# Antibody Fv designs against exodeoxyribonuclease 7 small subunit

Target, exodeoxyribonuclease 7 small subunit from Bifidobacteriaceae: MSTNTTDNGETVTMKGMTEEDKARVDAMSYEDARDQLAKIVKQLEHGGMSLEDSLRYWQIGEALADRAQALLSEVRSQLDAARDKQQAGAEHAGTQR

Starting Fv, with heavy chain (HC) and light chain (LC) each numbered sequentially: VH: QVQLVQSGAEVKKPGSSVKVSCKASGGSINMGGVSWVRQAPGQGLEWMGWIVPLLGTTNYAQKFQGRVIITADESSNTAYMELNSLKSEDTAVYYCAKPGGGSGYFFPGVSLSGLYIWGQGTMVTVSS VL: DIVLTQTPLSLPVSLGDQASISCRSSQSLLDDFGNNKLHWYLQKPGQSPKLLIYKASNRASGVPDRFSGSGSGTDFTLKISRVEAEDLGVYFCSQDDVFPGYTFGAGTKLELK

Folding the sequences together gives this model.
């Protein structure tokens, strides 16, 4: 059980995304993370949740967004590497940019 | 794969309530949500609502709003559907159903869309 | 709410016939990711429904390739290339979303002439 202290010195039991929630997110493909994020957002926009439920949903949504971004960043890194090889090949062949 | 086993048939009087259970085995009730669908004799399928057991969040079909309560209990790995103020028109087979797979989705996902896993159904008869 | 309209409601066939069942949605079922959230189920007498096709065109595990789904947006079709006895029963289309939730078409009974 994790705890945080409020401004008035009270200890608050932290509620939110569990380790199991994180493991679920970390196993998702980009398409699944994007889909689940869209559904989380729809639920948050609908409302009707307790404050505790809203916090957990929000944290899951942030984790899904981070997962999707991480997967996109890996693709961009691979594309940048391919571009660098093409530039090196062009310079070797006497082509100047 | 998850299997869903429902409680037995019930005979009820008008005005009373019924609570049907749906126990999961071979996986967690928490995965992917649980829907409840009913079918009156000789009629089609009618969605009643769903729960996301991990978060306890429910969504009910407008027709049942105010009469249906869907809950889940992680410790018993069981979802429940309670229907109040029963009428003869509520005579039906009640099914619980889930999306398939062992994946840890919060909602039914694009790769697990559709209700793969159905309970055996529970006949509820409402008669005076 | 989304309304799904199935036609025909009854489809008498002979074994070996081709069969075609239509499902029309009152709203587009195409999501922002290009998926059509439309599914097909078969319910045989005395049994629970069984998923046949998900996302308009994908066969569920164990479903024979004589079943195919097609369509996009508002108009969808389930086809059976050669009807077998085990295919008889009631076919339902359905849609799913977090909101407004799930709906089902009224069903199409596939039965022998």
């Amino acid at each position: 059980m994790s705890t945080n202290t409020t401004d008035n010195g009270e200890t608050v039991t932290m509620k939110g995304m569990t380790e199991e929630d994180k493991a679920r997110v970390d196993a998702m493909s980009y398409e699944d993370a994007r889909d689940q994020l869209a559904k989380i957002v729809k639920q948050l926009e609908h409302g009707g949740m307790s404050l505790e439920d809203s916090l957990r949903y929000w944290q899951i949504g942030e984790a899904l967004a981070d997962r999707a971004q991480a997967l996109l960043s890996e693709v961009r890194s691979q594309l940048d590497a391919a571009r660098d090889k093409q530039q090196a090949g062009a310079e070797h062949a006497g082509t100047q940019r | 794969q998850v299997q869903l086993v429902q409680s037995g048939a019930e005979v009820k009087k008008p005005g009373s309530s019924v609570k049907v259970s749906c126990k999961a085995s071979g996986g967690s009730i928490n995965m992917g949500g649980v829907s409840w669908v009913r079918q009156a004799p000789g009629q089609g399928l009618e969605w009643m609502g769903w729960i996301v057991p991990l978060l306890g969040t429910t969504n009910y079909a407008q027709k049942f709003q105010g009469r249906v309560i869907i809950t889940a209990d992680e410790s018993s790995n069981t979802a429940y559907m309670e229907l109040n103020s029963l009428k003869s028109e509520d005579t039906a087979v009640y099914y619980c159903a889930k999306p398939g797979g062992g994946s840890g989705y919060f909602f039914p996902g694009v790769s697990l869309s559709g209700l793969y896993i159905w309970g055996q159904g529970t006949m509820v008869t409402v008669s005076s | 709410d989304i309304v799904l309209t199935q036609t025909p409601l009854s489809l008498p066939v002979s074994l070996g016939d081709q069969a075609s069942i239509s499902c029309r949605s009152s709203q587009s079922l195409l999501d922002d990711f290009g998926n059509n959230k439309l599914h097909w189920y078969l319910q045989k007498p005395g049994q629970s429904p069984k998923l046949l096709i998900y996302k308009a065109s994908n066969r569920a595990s164990g479903v024979p390739d004589r079943f195919s789904g097609s369509g996009s947006g508002t108009d969808f079709t389930l086809k059976i290339s050669r009807v077998e006895a085990e295919d008889l029963g009631v076919y339902f289309c359905s849609q799913d979303d977090v909101f407004p939730g799930y709906t089902f078409g009224a069903g199409t009974k596939l039965e022998l002439k």

All structures and binding effects here were predicted by computation, not measured in experiments.

1. Phenylalanine in place of HC Tyr105, tyrosine in place of HC Phe106 and arginine in place of HC Gly109 improved predicted binding. In CDR-H3, Phe105 lost a hydrogen bond to target Asp32 but still lay against it and Met28, and added Gln36. Tyr106 gave up target Val25 and gained a hydrogen bond to Asp21. Arg109 formed a salt bridge with target Asp32, where glycine had only grazed the surface. The new polar contacts may have helped, though no swap was tested alone. This became the parent sequence.

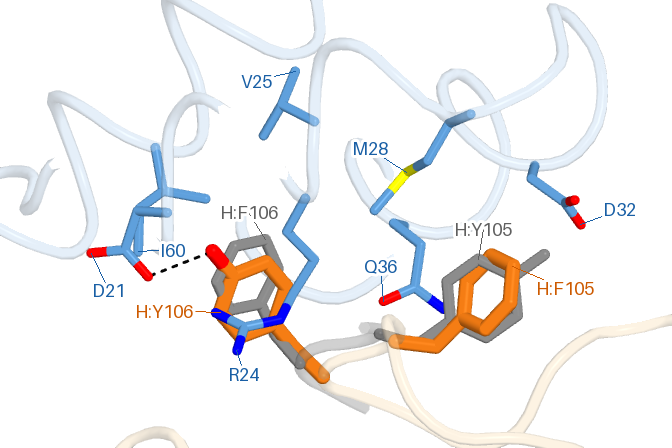
HC Tyr105 to Phe and Phe106 to Tyr near target Asp21, Met28 and Asp32, with old side chains gray, new ones orange and target residues blue. Throughout, dashed lines are the polar contacts of just the one model drawn; the description keeps to bonds found in a majority of the models.

2. With histidine in place of HC Phe105, glutamate in place of HC Tyr106 and glutamate in place of LC Asp97, the design scored far below the parent sequence and could not be placed reliably. The two HC rings had covered target Met28, with Tyr106 also reaching Ile60, while LC Asp97 had paired with target Lys42. Putting polar side chains on that greasy patch was a plausible cause.

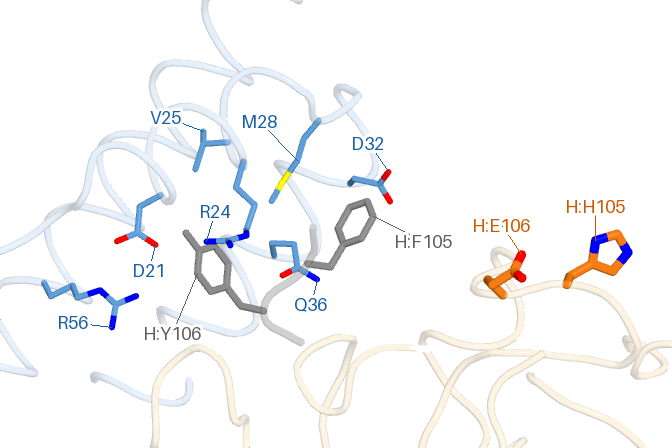
HC Phe105 to His and Tyr106 to Glu, overlaid on the earlier pose near target Asp21, Met28 and Asp32.

3. Arginine in place of LC Phe99 made the modelled interaction much weaker, leaving no dependable pose. This CDR-L3 ring had rested on target His46. Arginine probably replaced that packing poorly, and its positive charge may have been repelled by nearby target Lys42.

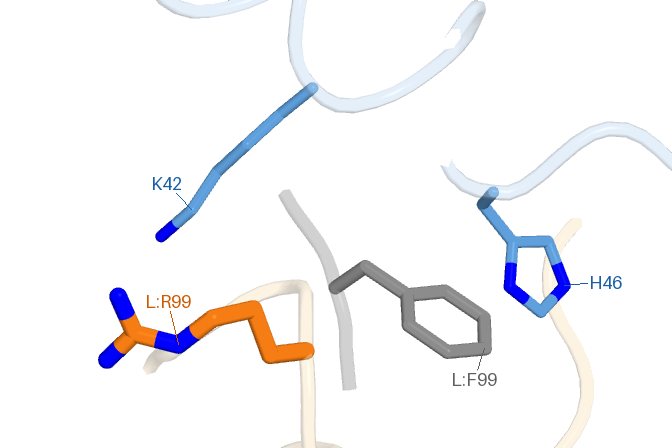
LC Phe99 to Arg, overlaid on the earlier pose beside target Lys42 and His46.

4. Aspartate in place of HC Leu55 gave a far poorer predicted binder, with an uncertain position on the target. The CDR-H2 leucine had packed against target Tyr57. A short, charged side chain is costly to shield from water and presumably suited that aromatic surface badly.

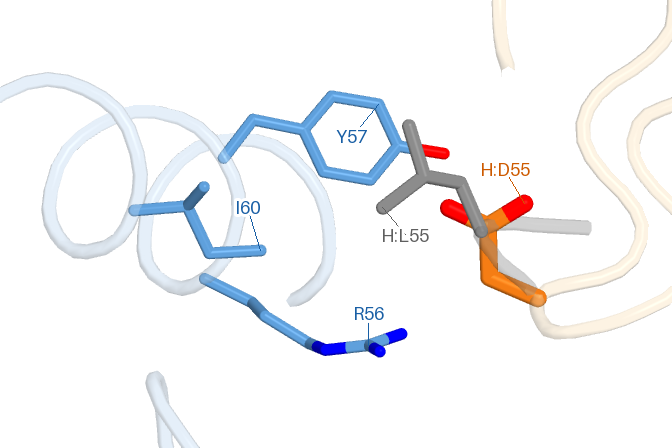
HC Leu55 to Asp, overlaid on the earlier pose near target Arg56, Tyr57 and Ile60.

5. Predicted binding was sharply reduced by isoleucine in place of HC Leu54, valine in place of LC Asp97 and isoleucine in place of LC Phe99. No trustworthy complex emerged. HC Leu54 had lain against target Arg24, with a backbone hydrogen bond to Arg56. The LC swaps removed the charge facing target Lys42 and the ring on His46, so any of the three could have contributed.

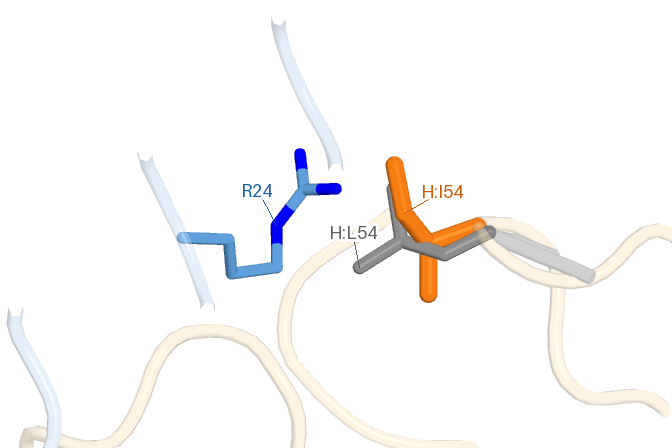
HC Leu54 to Ile, overlaid on the earlier pose beside target Arg24.

6. Glutamate in place of HC Phe105 scored far below the parent sequence, and its binding mode was unresolved. The swap removed a ring from target Met28, Asp32 and Gln36. Lost packing and a negative charge beside Asp32 were likely reasons, and the result suggested that losing this ring could also have mattered in design 2.

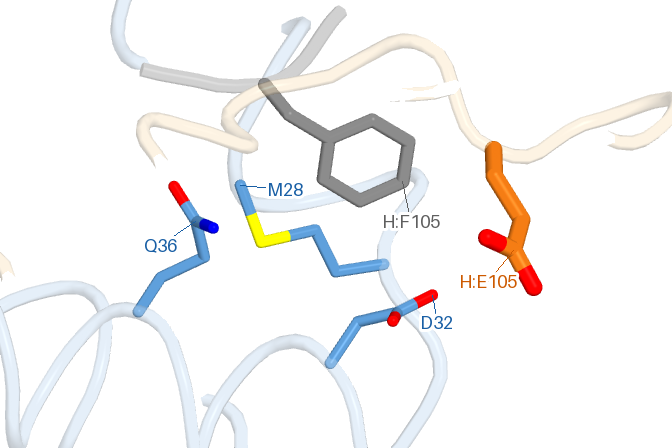
HC Phe105 to Glu, overlaid on the earlier pose near target Met28, Asp32 and Gln36.

7. The modelled interaction got weaker with tryptophan in place of HC Tyr106 and proline in place of LC Asp97. Tryptophan kept the packing on target Asp21, Arg24, Met28 and Ile60 and added Val25, but lost the hydrogen bond to Asp21. Proline gave up the salt bridge to target Lys42 and made no lasting contact. Either polar loss might have outweighed the extra packing.

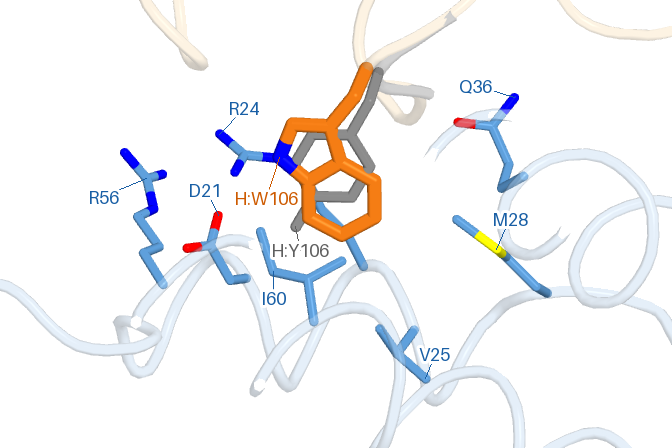
HC Tyr106 to Trp among target Asp21, Arg24, Val25, Met28 and Ile60.

8. Isoleucine in place of HC Tyr106 and leucine in place of LC Phe99 greatly reduced predicted binding, and the Fv found no convincing placement. The swaps removed the rings on target Met28 and His46, along with the hydroxyl that bonded to Asp21. Hydrophobic character alone was apparently insufficient at one or both positions.

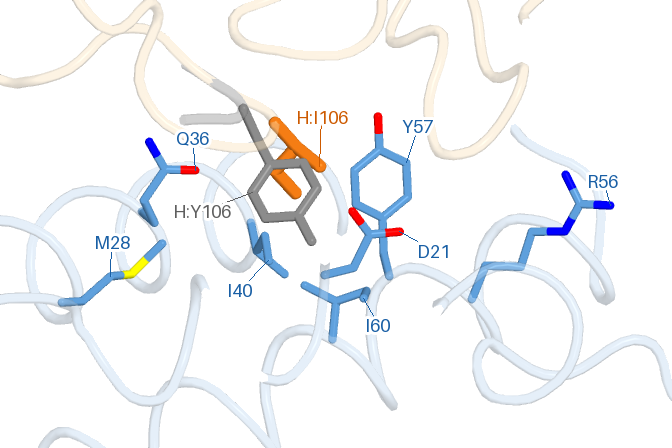
HC Tyr106 to Ile near target Asp21, Met28, Gln36 and Ile60.

9. Aspartate in place of HC Met31 produced a better predicted binder. Neither residue at this CDR-H1 position touched the target consistently, so the contacts did not explain the gain. The swap was carried into the parent sequence.

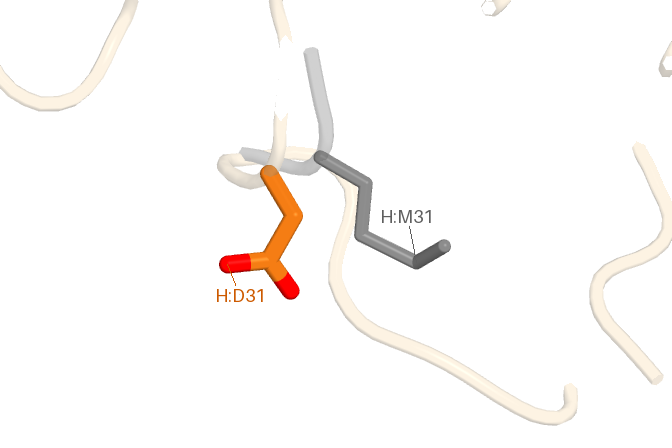
HC Met31 to Asp, with no target residue close enough to be drawn.

10. With leucine in place of LC Val98, the modelled interaction got stronger, and the swap was kept. Valine had packed on target Lys39 and Lys42, whereas leucine met only Lys39. The longer side chain may have fitted the hydrocarbon stem of that lysine better, although the contacts offered no clear reason.

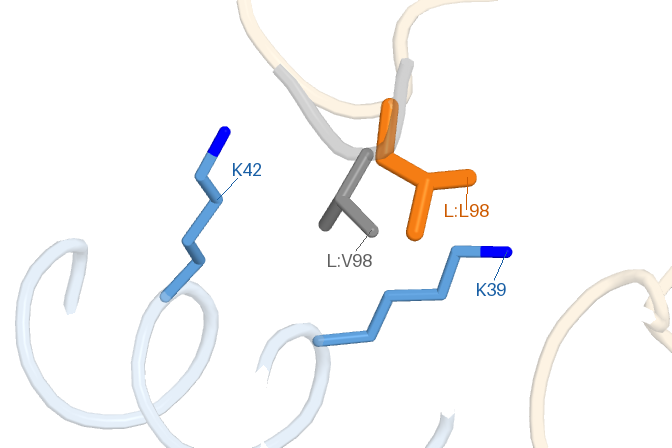
LC Val98 to Leu beside target Lys39 and Lys42.

11. Tyrosine in place of HC Phe105 and glycine in place of HC Leu112 scored above the parent sequence, and both were carried forward. Tyr105, the starting residue, restored the hydrogen bond to target Asp32 while keeping the packing on Met28, Asp32 and Gln36. HC position 112 had no stable contact before or after, and HC Val110 lost its contact with target Glu31. The restored bond was a plausible benefit, but glycine could also have acted through loop shape.

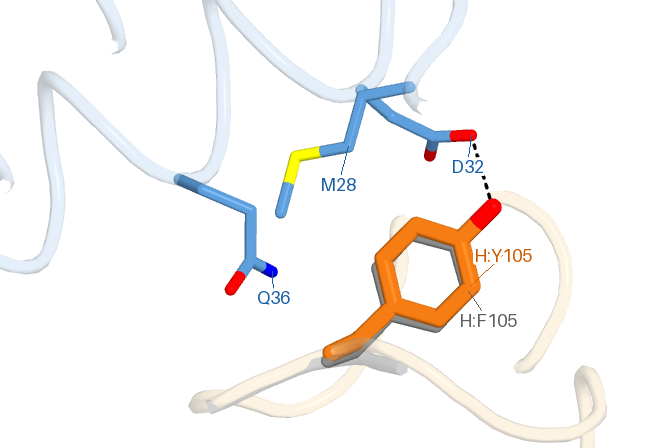
HC Phe105 to Tyr near target Met28, Asp32 and Gln36.

12. Tryptophan in place of LC Phe99 left predicted binding essentially unchanged and was not kept. The larger ring retained target Lys42, Gln43 and His46 and reached Lys39, while LC Phe33 lost contact with target Ala38. The site seemed to accept extra aromatic bulk without rewarding it.

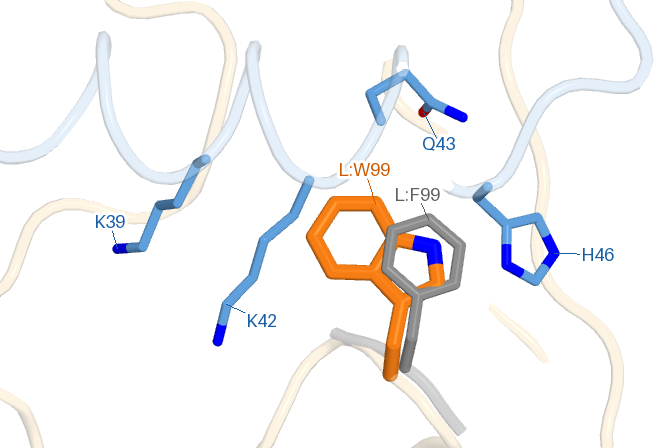
LC Phe99 to Trp near target Lys39, Lys42, Gln43 and His46.

13. Glutamate in place of HC Thr57 and tryptophan in place of HC Phe107 made a much poorer predicted binder with no settled pose. HC Thr57 had hydrogen bonded to target Gln43 and packed on Tyr57. HC Phe107 had sat against target Gln36, Lys39 and Ile40. Both replacements were larger and may have crowded the interface, but their effects were not separated.

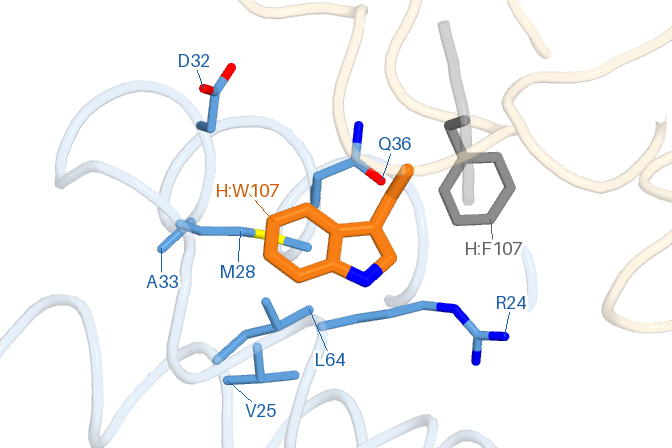
HC Phe107 to Trp, overlaid on the earlier pose near target Met28, Asp32 and Gln36.

14. Isoleucine in place of LC Lys37 scored about level with the parent sequence, which was retained. The lysine had lain near the like charges of target Lys39 and Lys42 in the starting design, but by now had no persistent contact. Isoleucine made none either, so there was probably little repulsion to relieve.

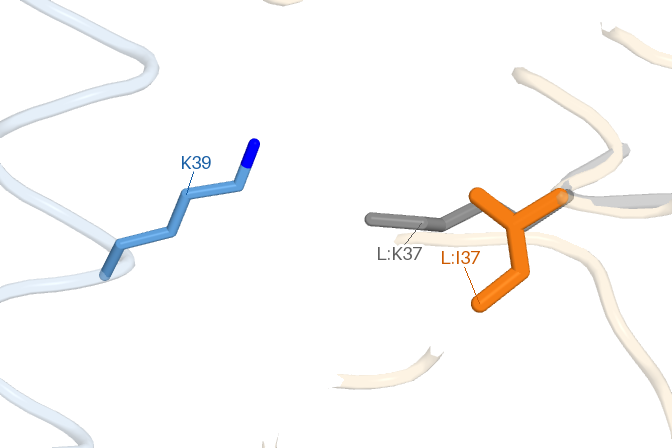
LC Lys37 to Ile near target Lys39.

15. Predicted binding was about the same with tyrosine in place of LC Phe99, and the swap was not adopted. Tyrosine stayed against target Gln43 and His46 and added a hydrogen bond to Gln43, but no longer packed on Lys42. The gain and loss may have cancelled.

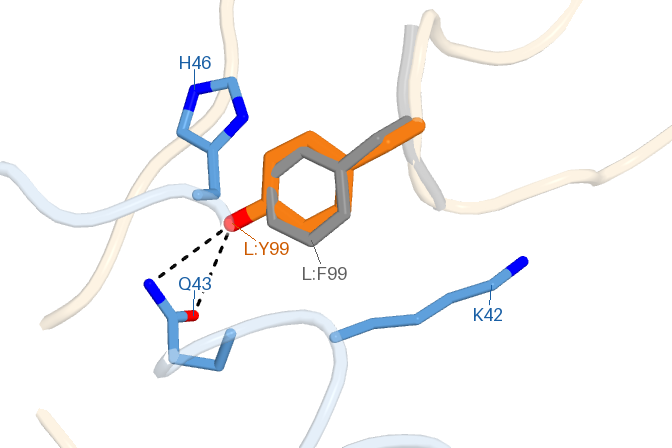
LC Phe99 to Tyr beside target Lys42, Gln43 and His46.

16. Methionine in place of LC Phe99 weakened the modelled interaction. Of target Lys42, Gln43 and His46, it touched only the last. HC Thr57 also lost its hydrogen bond to target Gln43, and new contacts with Glu31 and Asp35 did not compensate. Together with the other swaps at LC position 99, this pointed to a preference for an aromatic ring.

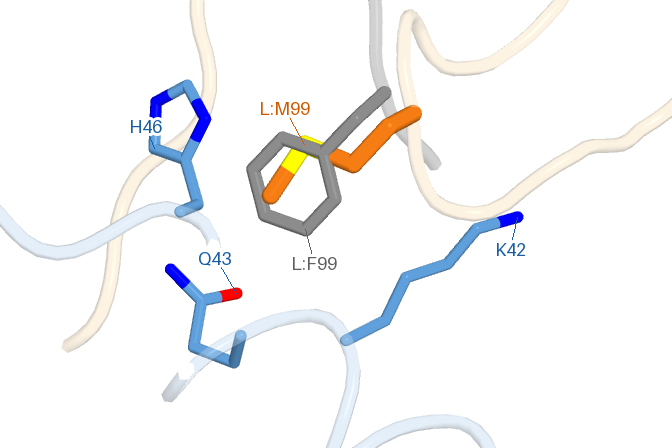
LC Phe99 to Met beside target Lys42, Gln43 and His46.

Design 11 was the best overall, a far better predicted binder than the start, with a confidently modelled interface. It carried HC Asp31, Tyr106, Arg109 and Gly112, and LC Leu98.

Final sequence: VH: QVQLVQSGAEVKKPGSSVKVSCKASGGSINDGGVSWVRQAPGQGLEWMGWIVPLLGTTNYAQKFQGRVIITADESSNTAYMELNSLKSEDTAVYYCAKPGGGSGYYFPRVSGSGLYIWGQGTMVTVSS VL: DIVLTQTPLSLPVSLGDQASISCRSSQSLLDDFGNNKLHWYLQKPGQSPKLLIYKASNRASGVPDRFSGSGSGTDFTLKISRVEAEDLGVYFCSQDDLFPGYTFGAGTKLELK

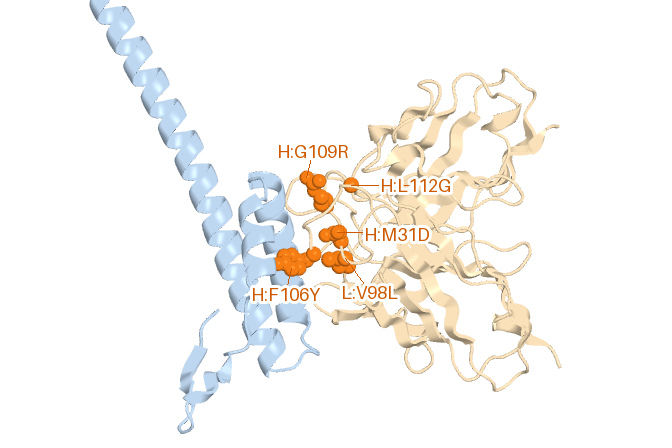
The final complex, with the target pale blue, the binder pale orange and side chains that differ from the start as orange spheres.

Against this largely helical site, the predictions favored aromatic rings supported by polar contacts. HC Tyr105 and Tyr106 covered target Met28 and hydrogen bonded to Asp32 and Asp21 respectively, while HC Arg109 paired with Asp32 and HC Phe107 lay on Gln36, Lys39 and Ile40. The best design also kept HC Leu54 on target Arg24, hydrophobic HC Leu55 on Tyr57 and small, polar HC Thr57 at Gln43. On the LC, the predictions favored leucine at 98 against target Lys39 and phenylalanine, tyrosine or tryptophan at 99 against Gln43 and His46. They argued against acidic residues at HC 55 and 105, and arginine or methionine at LC 99. Less certainly, since those swaps came in combination, they discouraged losing the ring at HC 106, enlarging HC 57 or 107, or replacing LC Asp97.